The target is a DUF2190 family protein from Desulfovibrionaceae, and the binder is a nanobody, numbered sequentially along the chain shown.

Target: MAQNHICKGKVLDWTNGTGSDVLSGQAVVVGSIFAVALGDIADGESGVLSISEVYALPKAAEALTQGAKVYWDVDGDPKNGVVGSGALTATALNNVYTGVVMNAAVADAETVNVKINA

Starting binder: QVQLQESGGGLVQAGGSLRLSCAASGTDLSIAAAGWYRQAPGKERELVAGISPSGRTNYADSVKSRFTISRDNAKNTVYLQMNSLKPEDTAVYYCAANLSLYTPGFYWGQGTQVTVSS

Computed backbone of the complex, before any changes:
Amino acid sequence: MAQNHICKGKVLDWTNGTGSDVLSGQAVVVGSIFAVALGDIADGESGVLSISEVYALPKAAEALTQGAKVYWDVDGDPKNGVVGSGALTATALNNVYTGVVMNAAVADAETVNVKINA
Amino acid sequence: QVQLQESGGGLVQAGGSLRLSCAASGTDLSIAAAGWYRQAPGKERELVAGISPSGRTNYADSVKSRFTISRDNAKNTVYLQMNSLKPEDTAVYYCAANLSLYTPGFYWGQGTQVTVSS
């Protein structure tokens, strides 16, 4: 093991400064990192975010192939969800890199399984 | 702490109208996506209407042209105007909001009952 090794790098300690409570399973963007809360984190409190692993996340009405890069469109239109509430898309422009698609999802699917930050 | 408070539900005759309100505290709805979902007994919760931060709207096919979602940013409140009500519209109606552009997922109100008699 290299002497400069610190940890496995699968989680991030984070203080919630968003102004709203963050619930377990909700996503949080920290700089360029797409993260998922591992527990409820009240505004002003500290908690742990997952920055690895596979999560089911809302997607736009487009087909996504296995291994495709996906990006979080904060204004995106999730399939069968509230317009503009956010969705994953294969379009990179003006969107936040999220990860890679683990299982192909048809256009009509509401979610897609993504390995975050891969 | 984020709270969504629904009001305006009740018993109404078929063909009648109701206006539901969802007042938010602990967050700013002008930068959130918000919507109304409903759940009838024995059925899954379904989207009724959504409004994006920019003011785009979407509706379930079953309520299109009869229901109108709107937002009053000065009152931090989202409305659902329900016209030409049918017995099939009977359900518990839930307000939902995505309370941060960077935290996907919804906070939910407690629900308000709408009952449409024939």
């Amino acid at each position: 093991m290299a002497q400069n090794h610190i940890c496995k790098g699968k989680v991030l300690d984070w203080t919630n400064g968003t102004g709203s409570d963050v619930l377990s399973g909700q996503a949080v963007v920290v700089g360029s990192i797409f993260a998922v809360a591992l527990g409820d984190i009240a505004d002003g409190e500290s908690g742990v975010l997952s920055i690895s692993e596979v999560y089911a996340l809302p997607k736009a009405a487009e087909a996504l192939t296995q291994g495709a890069k996906v990006y979080w469109d904060v204004d995106g239109d999730p399939k069968n969800g509230v317009v503009g509430s956010g969705a994953l898309t294969a379009t990179a422009l003006n969107n936040v890199y999220t990860g890679v698609v683990m299982n192909a999802a048809v256009a009509d699917a509401e979610t897609v399984n993504v390995k975050i930050n891969a | 702490q984020v709270q969504l408070q629904e009001s305006g539900g009740g018993l109404v005759q078929a063909g009648g109208s109701l206006r539901l309100s969802c007042a938010a505290s602990g967050t700013d709805l002008s930068i959130a996506a918000a919507g109304w979902y409903r759940q009838a007994p024995g059925k899954e919760r379904e989207l009724v209407a959504g409004i994006s931060p920019s003011g785009r709207t979407n509706y379930a096919d079953s309520v299109k042209s009869r229901f109108t979602i709107s937002r009053d940013n000065a009152k931090n409140t989202v409305y659902l105007q329900m016209n030409s009500l049918k017995p099939e519209d009977t359900a518990v109606y839930y307000c939902a909001a995505n309370l941060s552009l960077y935290t996907p997922g919804f906070y939910w109100g407690q629900g308000t009952q709408v009952t449409v008699s024939s």

Each effect described here is read from how a structure prediction model scores the interface, so structures and outcomes alike are computed, not measured.

## Trial 1: Leu101 and Pro104

The edits were Leu101 to Arg and Pro104 to Ala, both in CDR3. Predicted binding was stronger, and the mutant became the running best. Leu101 had only grazed the target's Val74, whereas Arg101 packed against it. Ala104 kept the contact that Pro104 had made with the target's Trp72. Elsewhere, the binder's Tyr107 gained a side-chain hydrogen bond to the backbone of Val22. The longer Arg side chain probably covered more of the surface around Val74, though the two edits were not separated.

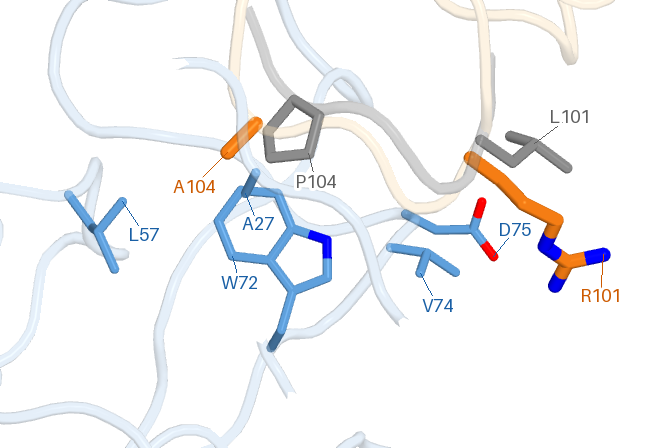
Close-up of Leu101 to Arg and Pro104 to Ala, with the old side chains in gray, the new ones in orange and target residues including Trp72, Val74 and Asp75 in blue. In every panel, a dashed line is a polar contact in that particular model; the text follows the consensus of the predictions, so the two can differ.

## Trial 2: Leu99 and Tyr107

Two more CDR3 residues changed: Leu99 to Phe and Tyr107 to Phe. Predicted affinity was essentially unchanged, so the running best stayed as it was. Position 99 touched the target's Ser20 only lightly with either side chain. Phe107 still packed on Asp21 and Leu23 but, lacking a hydroxyl, lost Tyr107's hydrogen bonds to the backbone of Asp21 and Val22. The binder's Asn98 also lost its hydrogen bond to the backbone of Ser85. The retained aromatic packing may have mattered more than the hydroxyl here.

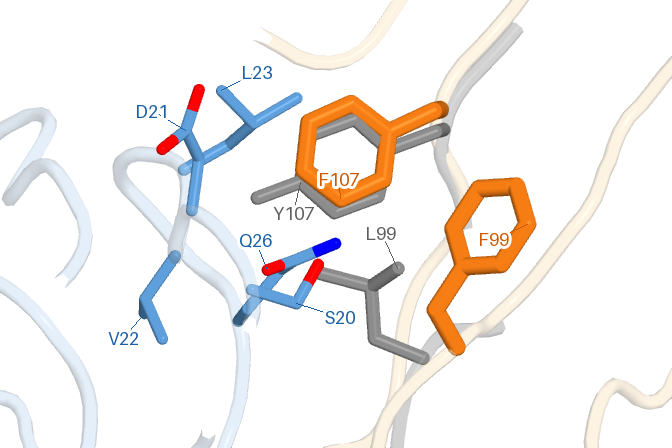
Close-up of Tyr107 to Phe and Leu99 to Phe, with target residues including Ser20, Asp21, Val22 and Leu23.

## Trial 3: Asp28 and Ser100

This mutant carried Asp28 to Thr in CDR1 and Ser100 to His in CDR3. Computed binding went up, and both edits were carried forward. Neither original side chain had a steady target contact. Thr28 now brushed Gly19, while His100 packed on Thr18. The binder's Pro53 also gained packing on Gly84, although Tyr107 lost its hydrogen bond to Val22. A plausible reason is size: His offers far more surface than Ser for covering Thr18.

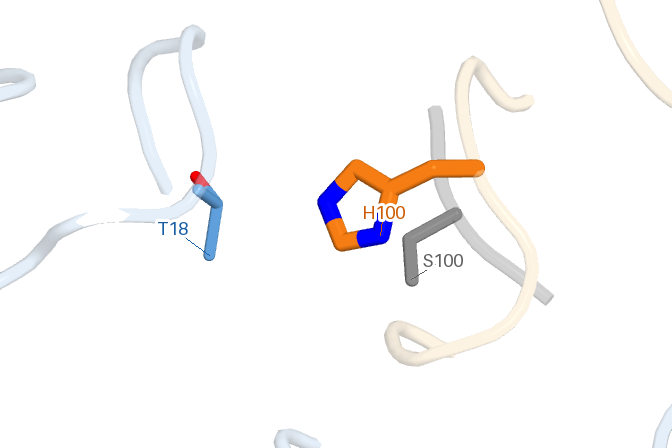
Close-up of Ser100 to His beside the target's Thr18.

## Trial 4: Leu29 and Thr103

Leu29 in CDR1 became Ala, and Thr103 in CDR3 became Val. The pair was expected to help, and this mutant became the running best. Leu29 had packed on the target's Ser20; the smaller Ala29 made only light contact with Thr18, Gly19 and Ser20. At position 103, packing moved from Ala27 to Val22 and Gln26. Val is less polar than Thr, which may suit a neighbor such as Val22, but the contacts cannot say which edit brought the gain.

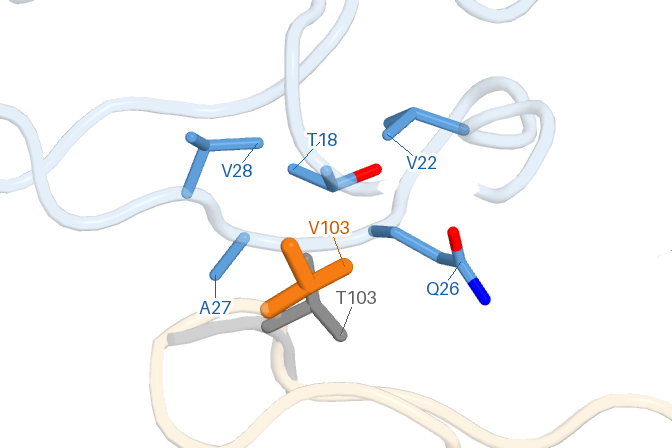
Close-up of Thr103 to Val, with the target's Thr18, Val22, Gln26, Ala27 and Val28.

## Trial 5: Thr28 and Leu99

The edits were Thr28 to Ile in CDR1 and Leu99 to Met in CDR3. They left predicted binding about where it was, and neither was kept. Ile28 preserved the backbone-to-backbone hydrogen bond with the target's Gly19 and added packing on it. Met99, like Leu99, barely reached Ser20. The binder's Pro53 lost its packing on Gly84, which may have offset the extra contact at Gly19.

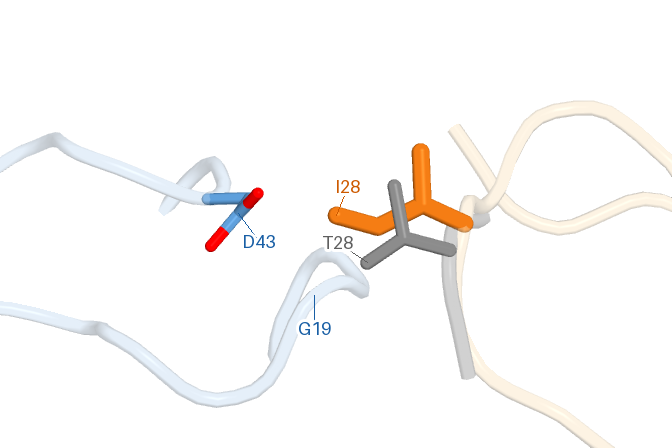
Close-up of Thr28 to Ile, with the target's Gly19 and Asp43.

## Trial 6: Pro53 and Gly105

Pro53 in CDR2 was changed to Thr, and Gly105 in CDR3 to Leu. Predicted binding was much weaker, and the running best stood. Thr53 actually gained contacts: packing on Val74 and hydrogen bonds to the backbone of Gly84 from both its backbone and its side chain. Leu105 lost Gly105's light touch on Gln26. The whole binder shifted, however, and its Val2 lost both its packing on Ser20 and its backbone hydrogen bond to Asp21, while Tyr37 lost its packing on Val82. The local gains evidently did not compensate, and the contacts do not show which edit caused the shift.

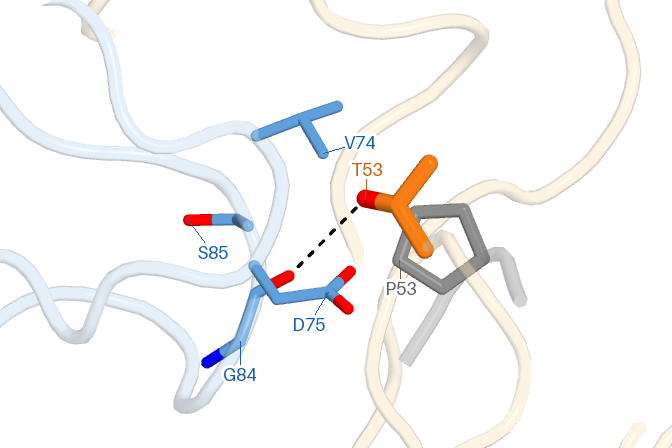
Close-up of Pro53 to Thr, with the old binder laid onto the new pose and the target's Val74, Asp75, Gly84 and Ser85 drawn.

## Trial 7: Gly50 and His100

Here Gly50 in CDR2 became Met and His100 in CDR3 became Tyr. Predicted affinity fell sharply, and neither edit was kept. In the running best, Gly50 lay lightly against the target's Val82 and Val83, and His100 packed on Thr18. The model gave no trustworthy placement for the mutant, so its new contacts cannot be read. Met is far bulkier than Gly, and crowding at position 50 is one possible cause.

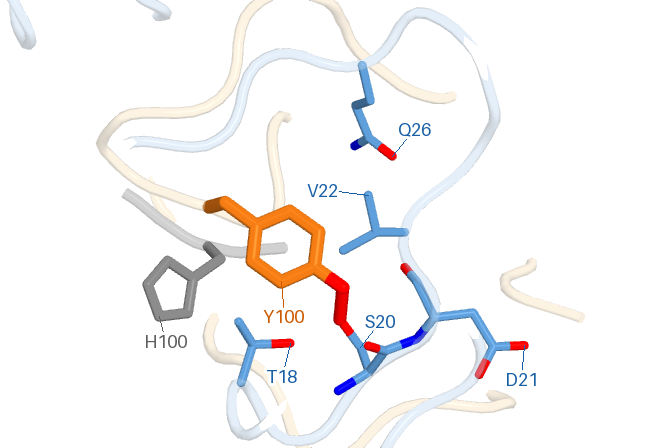
Close-up of His100 to Tyr, with target residues including Thr18, Ser20 and Asp21.

## Trial 8: Ile51 and Tyr102

Ile51 in CDR2 was changed to Ala, and Tyr102 in CDR3 to Lys. Computed binding barely moved, so the running best was retained. Ala51 touched Val82 and Val83 as lightly as Ile51 had. Lys102 gave up Tyr102's packing on Val29 and Val74 but kept the backbone-to-backbone hydrogen bond with Val29. Asn98 regained its side-chain hydrogen bond to the backbone of Ser85. Perhaps that gain, with the surviving backbone pairing, made up for the lost ring.

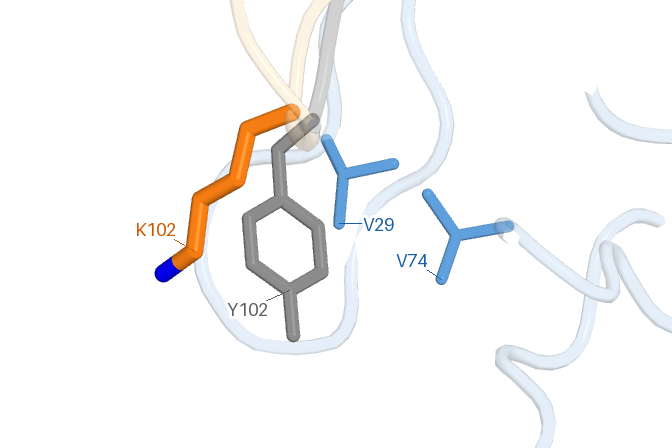
Close-up of Tyr102 to Lys, with the target's Val29 and Val74.

## Trial 9: Ala33 and Phe106

The edits were Ala33 to Arg in CDR1 and Phe106 to Trp in CDR3. They were expected to hurt badly, and the running best was unchanged. Ala33 had packed on the target's Ser85, and Phe106 on Val82 and Ser85. The mutant's predicted placement was too uncertain to show what replaced those contacts. Both new side chains are larger, so overcrowding around Ser85 is a reasonable suspicion.

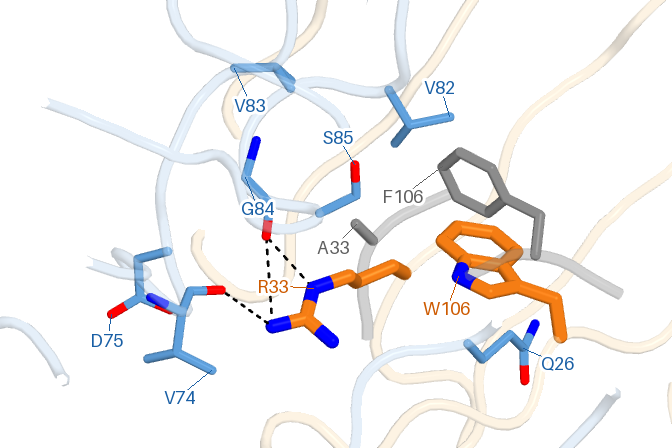
Close-up of Ala33 to Arg and Phe106 to Trp, with target residues including Val82, Val83, Gly84 and Ser85.

## Trial 10: Thr28 and Ser52

Thr28 in CDR1 became Asp, and Ser52 in CDR2 became Tyr. Predicted binding was weaker, and the mutant was set aside. Tyr52 reached further than Ser52, adding a hydrogen bond to the target's Asp77 and packing on Asp77 and Gly84 as well as Val83. Asp28, though, lost the backbone pairing with Gly19. The binder also shifted, and Val2 and Thr27 lost their contacts with Ser20. The larger Tyr may have forced that shift, but the Asp28 edit could equally have contributed.

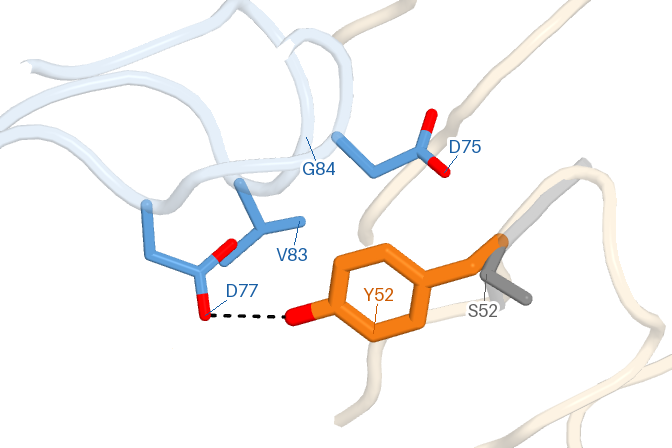
Close-up of Ser52 to Tyr, with the old binder laid onto the new pose and the target's Asp75, Asp77, Val83 and Gly84 drawn.

## Trial 11: Ser54 and His100

This mutant combined Ser54 to Asp in CDR2 with His100 to Asn in CDR3. Predicted affinity fell, and the edits were dropped. Position 54 had no steady target contact before or after. Asn100 exchanged His100's packing on Thr18 for a side-chain hydrogen bond to that residue's backbone. Other binder contacts disappeared: Thr28 with Gly19, Pro53 with Gly84 and Arg101 with Val74. The smaller Asn probably covered Thr18 less well, though that alone need not explain the loss.

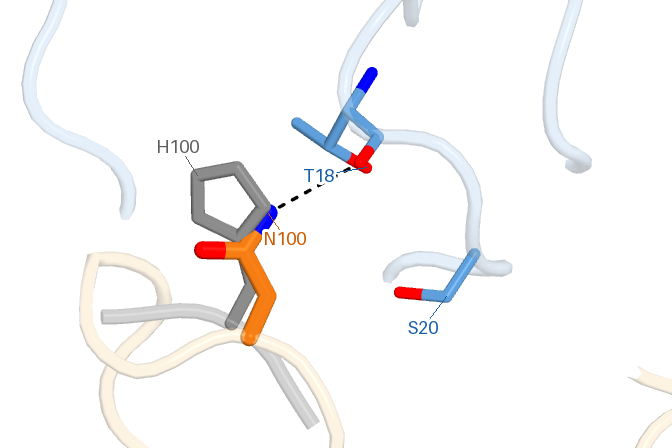
Close-up of His100 to Asn, with the target's Thr18 and Ser20.

## Trial 12: Pro53, Asn98 and Leu99

Three edits came together: Pro53 to Asp in CDR2, and Asn98 to Gln and Leu99 to Met in CDR3. Predicted binding was stronger, and all three entered the running best. Asp53 lost Pro53's packing on Gly84. Gln98, in contrast, packed on Ser85, where Asn98 had no steady contact. Met99 still only skimmed Ser20. Tyr107 gained packing on Asp21, while Arg101 lost its packing on Val74. The longer Gln side chain may explain the new contact at Ser85, but the gain cannot be assigned to it alone.

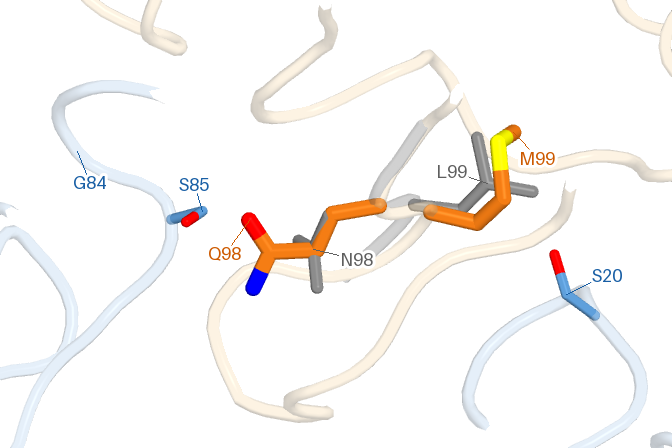
Close-up of Asn98 to Gln and Leu99 to Met, with the target's Ser20, Gly84 and Ser85.

## Trial 13: Gln98 and Phe106

In CDR3, Gln98 was changed to Arg and Phe106 to Asp. Computed binding went down steeply, leaving the running best in place. Arg98 kept the packing on Ser85 and added side-chain hydrogen bonds to the backbone of Val74, Gly84 and Ser85. Asp106 still packed on Val82 but lost Phe106's contact with Ser85. A likely reason is that a charged Asp is a poor substitute for an aromatic ring against nonpolar Val82.

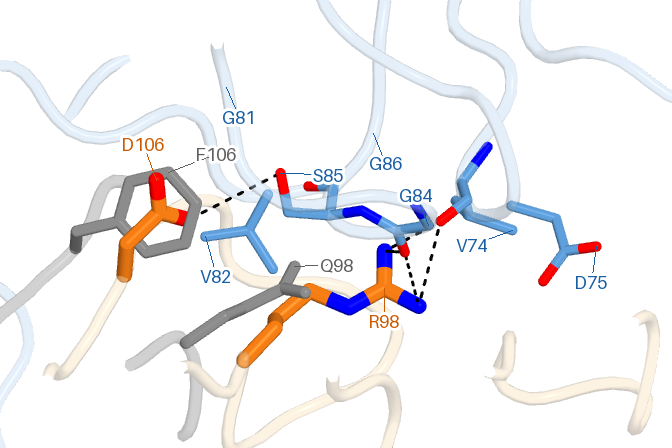
Close-up of Gln98 to Arg and Phe106 to Asp, with target residues including Val74, Val82, Gly84 and Ser85.

## Trial 14: Arg56 and Tyr107

Arg56 in CDR2 and Tyr107 in CDR3 both became Thr. Predicted affinity held steady, and the edits were not adopted. This is surprising from the contacts. Arg56 had made a salt bridge with the target's Asp77, a hydrogen bond to the backbone of Asp75 and packing on Val83; Thr56 only brushed Val83. Thr107 likewise lost the hydrogen bond to Asp21 and the packing on Asp21 and Leu23. New contacts from Val2 to Asp21, Ala29 to Gly19 and Met99 to Ser20 may have compensated in part.

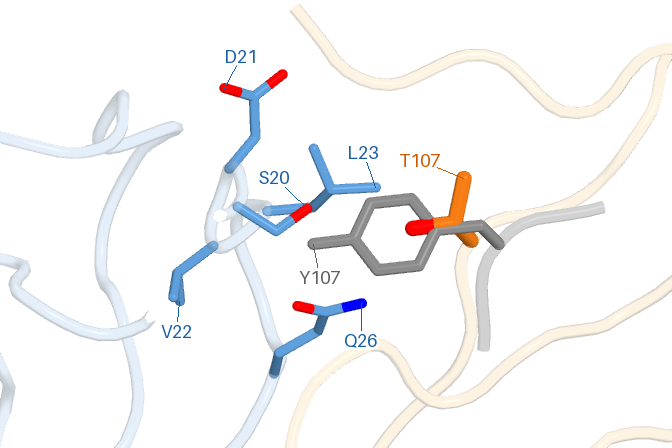
Close-up of Tyr107 to Thr, with the target's Ser20, Asp21, Val22, Leu23 and Gln26.

## Trial 15: Gly35, Phe106 and Tyr107

The edits were Gly35 to Leu at the CDR1 position, with Phe106 to Asp and Tyr107 to Leu in CDR3. Together they were expected to hurt severely, and none was carried forward. Gly35 had lightly touched the target's Val82, Phe106 had packed on Val82 and Ser85, and Tyr107 had engaged Asp21 and Leu23. No reliable arrangement was predicted for the mutant. Replacing the Phe106 ring with a charge is again a plausible contributor, as is the added bulk at position 35.

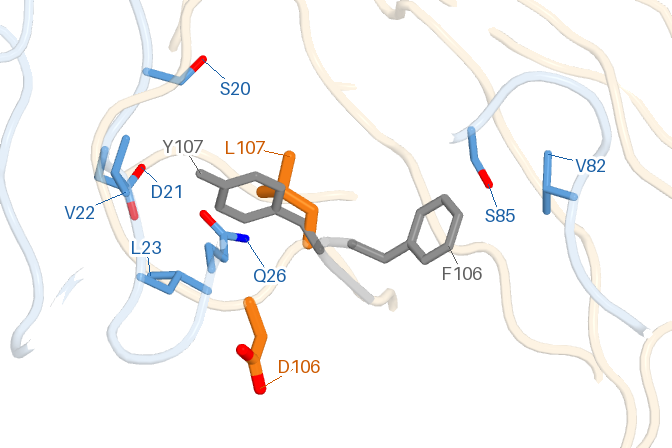
Close-up of Phe106 to Asp and Tyr107 to Leu, with the mutant laid onto the earlier design's pose and target residues including Asp21, Leu23, Val82 and Ser85 drawn.

## Trial 16: Ala29 and Ala33

Two CDR1 residues changed: Ala29 to Leu and Ala33 to Pro. Predicted binding was far weaker, and the running best remained. Leu29 had no steady contact, losing even Ala29's light touches on Thr18, Gly19 and Ser20. Pro33 packed on Gly84 as well as Ser85. Nearby, Val2 lost its contacts with Ser20 and Asp21, and Thr27 lost its hydrogen bond to the backbone of Gly19. The binder's Asp53 also came close to the target's Asp75, where their like charges would be expected to repel.

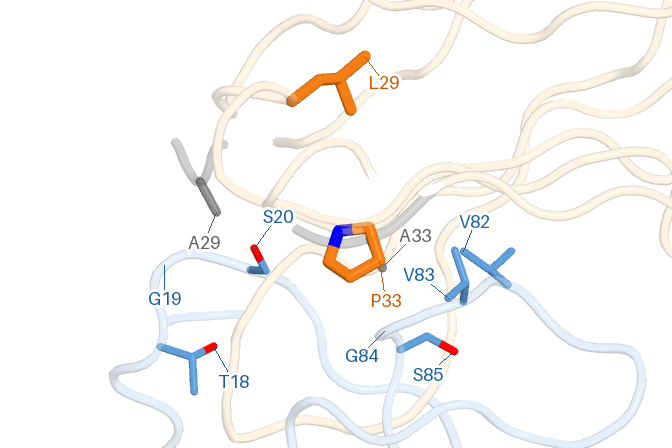
Close-up of Ala33 to Pro and Ala29 to Leu, with target residues including Gly19, Ser20, Gly84 and Ser85.

## Trial 17: Ala33 and Arg101

Ala33 in CDR1 became Ser, and Arg101 in CDR3 became Thr. Predicted affinity was lower, so neither edit was kept. Ser33 packed on Ser85 just as Ala33 had. Thr101 gained packing on Thr18 and Ser20 but lost Arg101's salt bridge with Asp75. The binder's Tyr102 also lost its packing on Val29 and Val74. Losing the opposite-charge pairing with Asp75 is the likeliest reason.

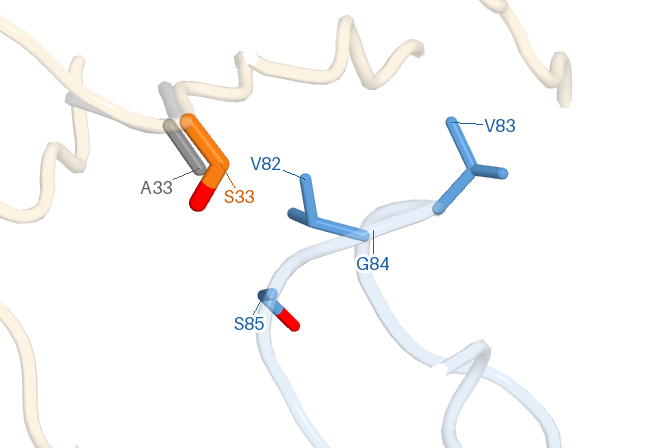
Close-up of Ala33 to Ser, with the target's Val82, Val83, Gly84 and Ser85.

## Trial 18: Gly50, Asn58 and Ala104

This mutant had Gly50 to Tyr and Asn58 to Tyr in CDR2, plus Ala104 to Ser in CDR3. Computed binding dropped heavily, and the running best was kept. Tyr50 packed on Val83 and Gly84, and Ser104 added hydrogen bonds with Gln26 and Ala27 while still packing on Trp72. Tyr58, however, lost all of Asn58's steady contacts, including side-chain hydrogen bonds to the backbone of Gly81 and Val83. Val2 and Ala33 lost contacts too. Tyr58 could not replace Asn58's polar contacts, a probable part of the cost.

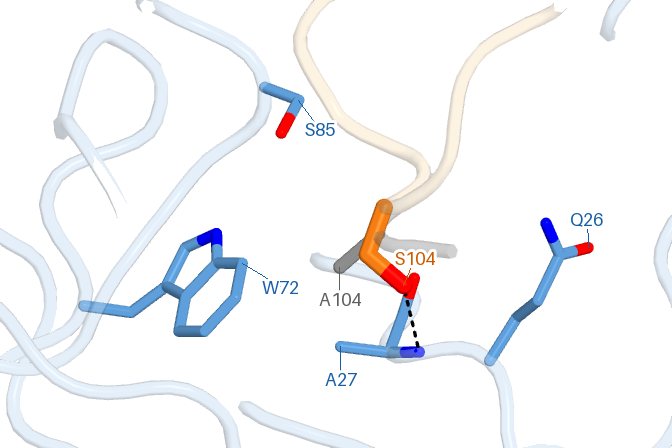
Close-up of Ala104 to Ser, with the target's Gln26, Ala27, Trp72 and Ser85.

## The overall best

The best design was the mutant from Trial 12, which combined the edits kept in Trials 1, 3, 4 and 12. Its predicted binding was far stronger than the starting design's.

Final binder: QVQLQESGGGLVQAGGSLRLSCAASGTTASIAAAGWYRQAPGKERELVAGISDSGRTNYADSVKSRFTISRDNAKNTVYLQMNSLKPEDTAVYYCAAQMHRYVAGFYWGQGTQVTVSS

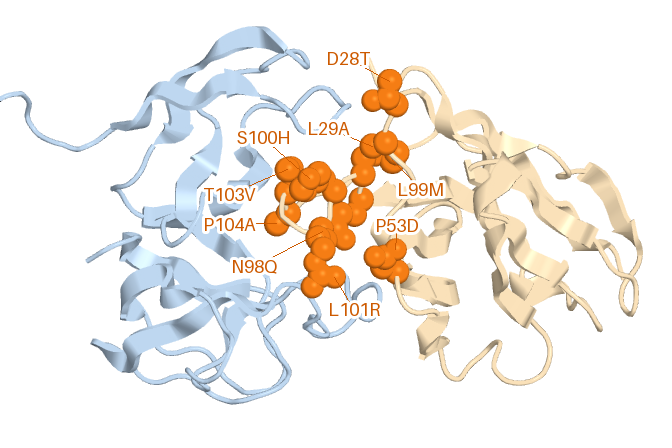
The whole final complex, with the target in pale blue, the binder in pale orange and the side chains that differ from the start as orange spheres.

## What this target favors in a binder

The predictions favor a compact, mostly nonpolar center facing the target's Val82 to Ser85. Phe106 belongs there: Asp appeared in two strongly weakened mutants and Trp in another. Ala33 is best left small, since Arg and Pro accompanied large losses and Ser a plain one. Gly50 should also stay small, as both Met and Tyr coincided with large losses. All these edits had partners, so their individual costs remain uncertain.

Around that center, polar and charged side chains have specific partners. Arg101 suits acidic Asp75, and Asn58 suits the exposed backbone of Gly81 and Val83. Arg56 pairs sensibly with Asp77, yet its replacement by Thr, alongside a change at Tyr107, cost nothing overall. At the edge, His100 covers Thr18 better than Ser or Asn, Val103 packs on Val22 and Gln26, and Gln98 reaches Ser85.

Some positions appear forgiving. Tyr107 tolerated Phe and Thr, Tyr102 tolerated Lys, and position 99 accepted Leu, Phe or Met, each in a paired edit that left predicted binding unchanged. The main things to avoid are bulk at positions 33 and 50, charge at 106, and edits that gain a local contact while disturbing the binder's placement, particularly where Val2 meets Ser20 and Asp21.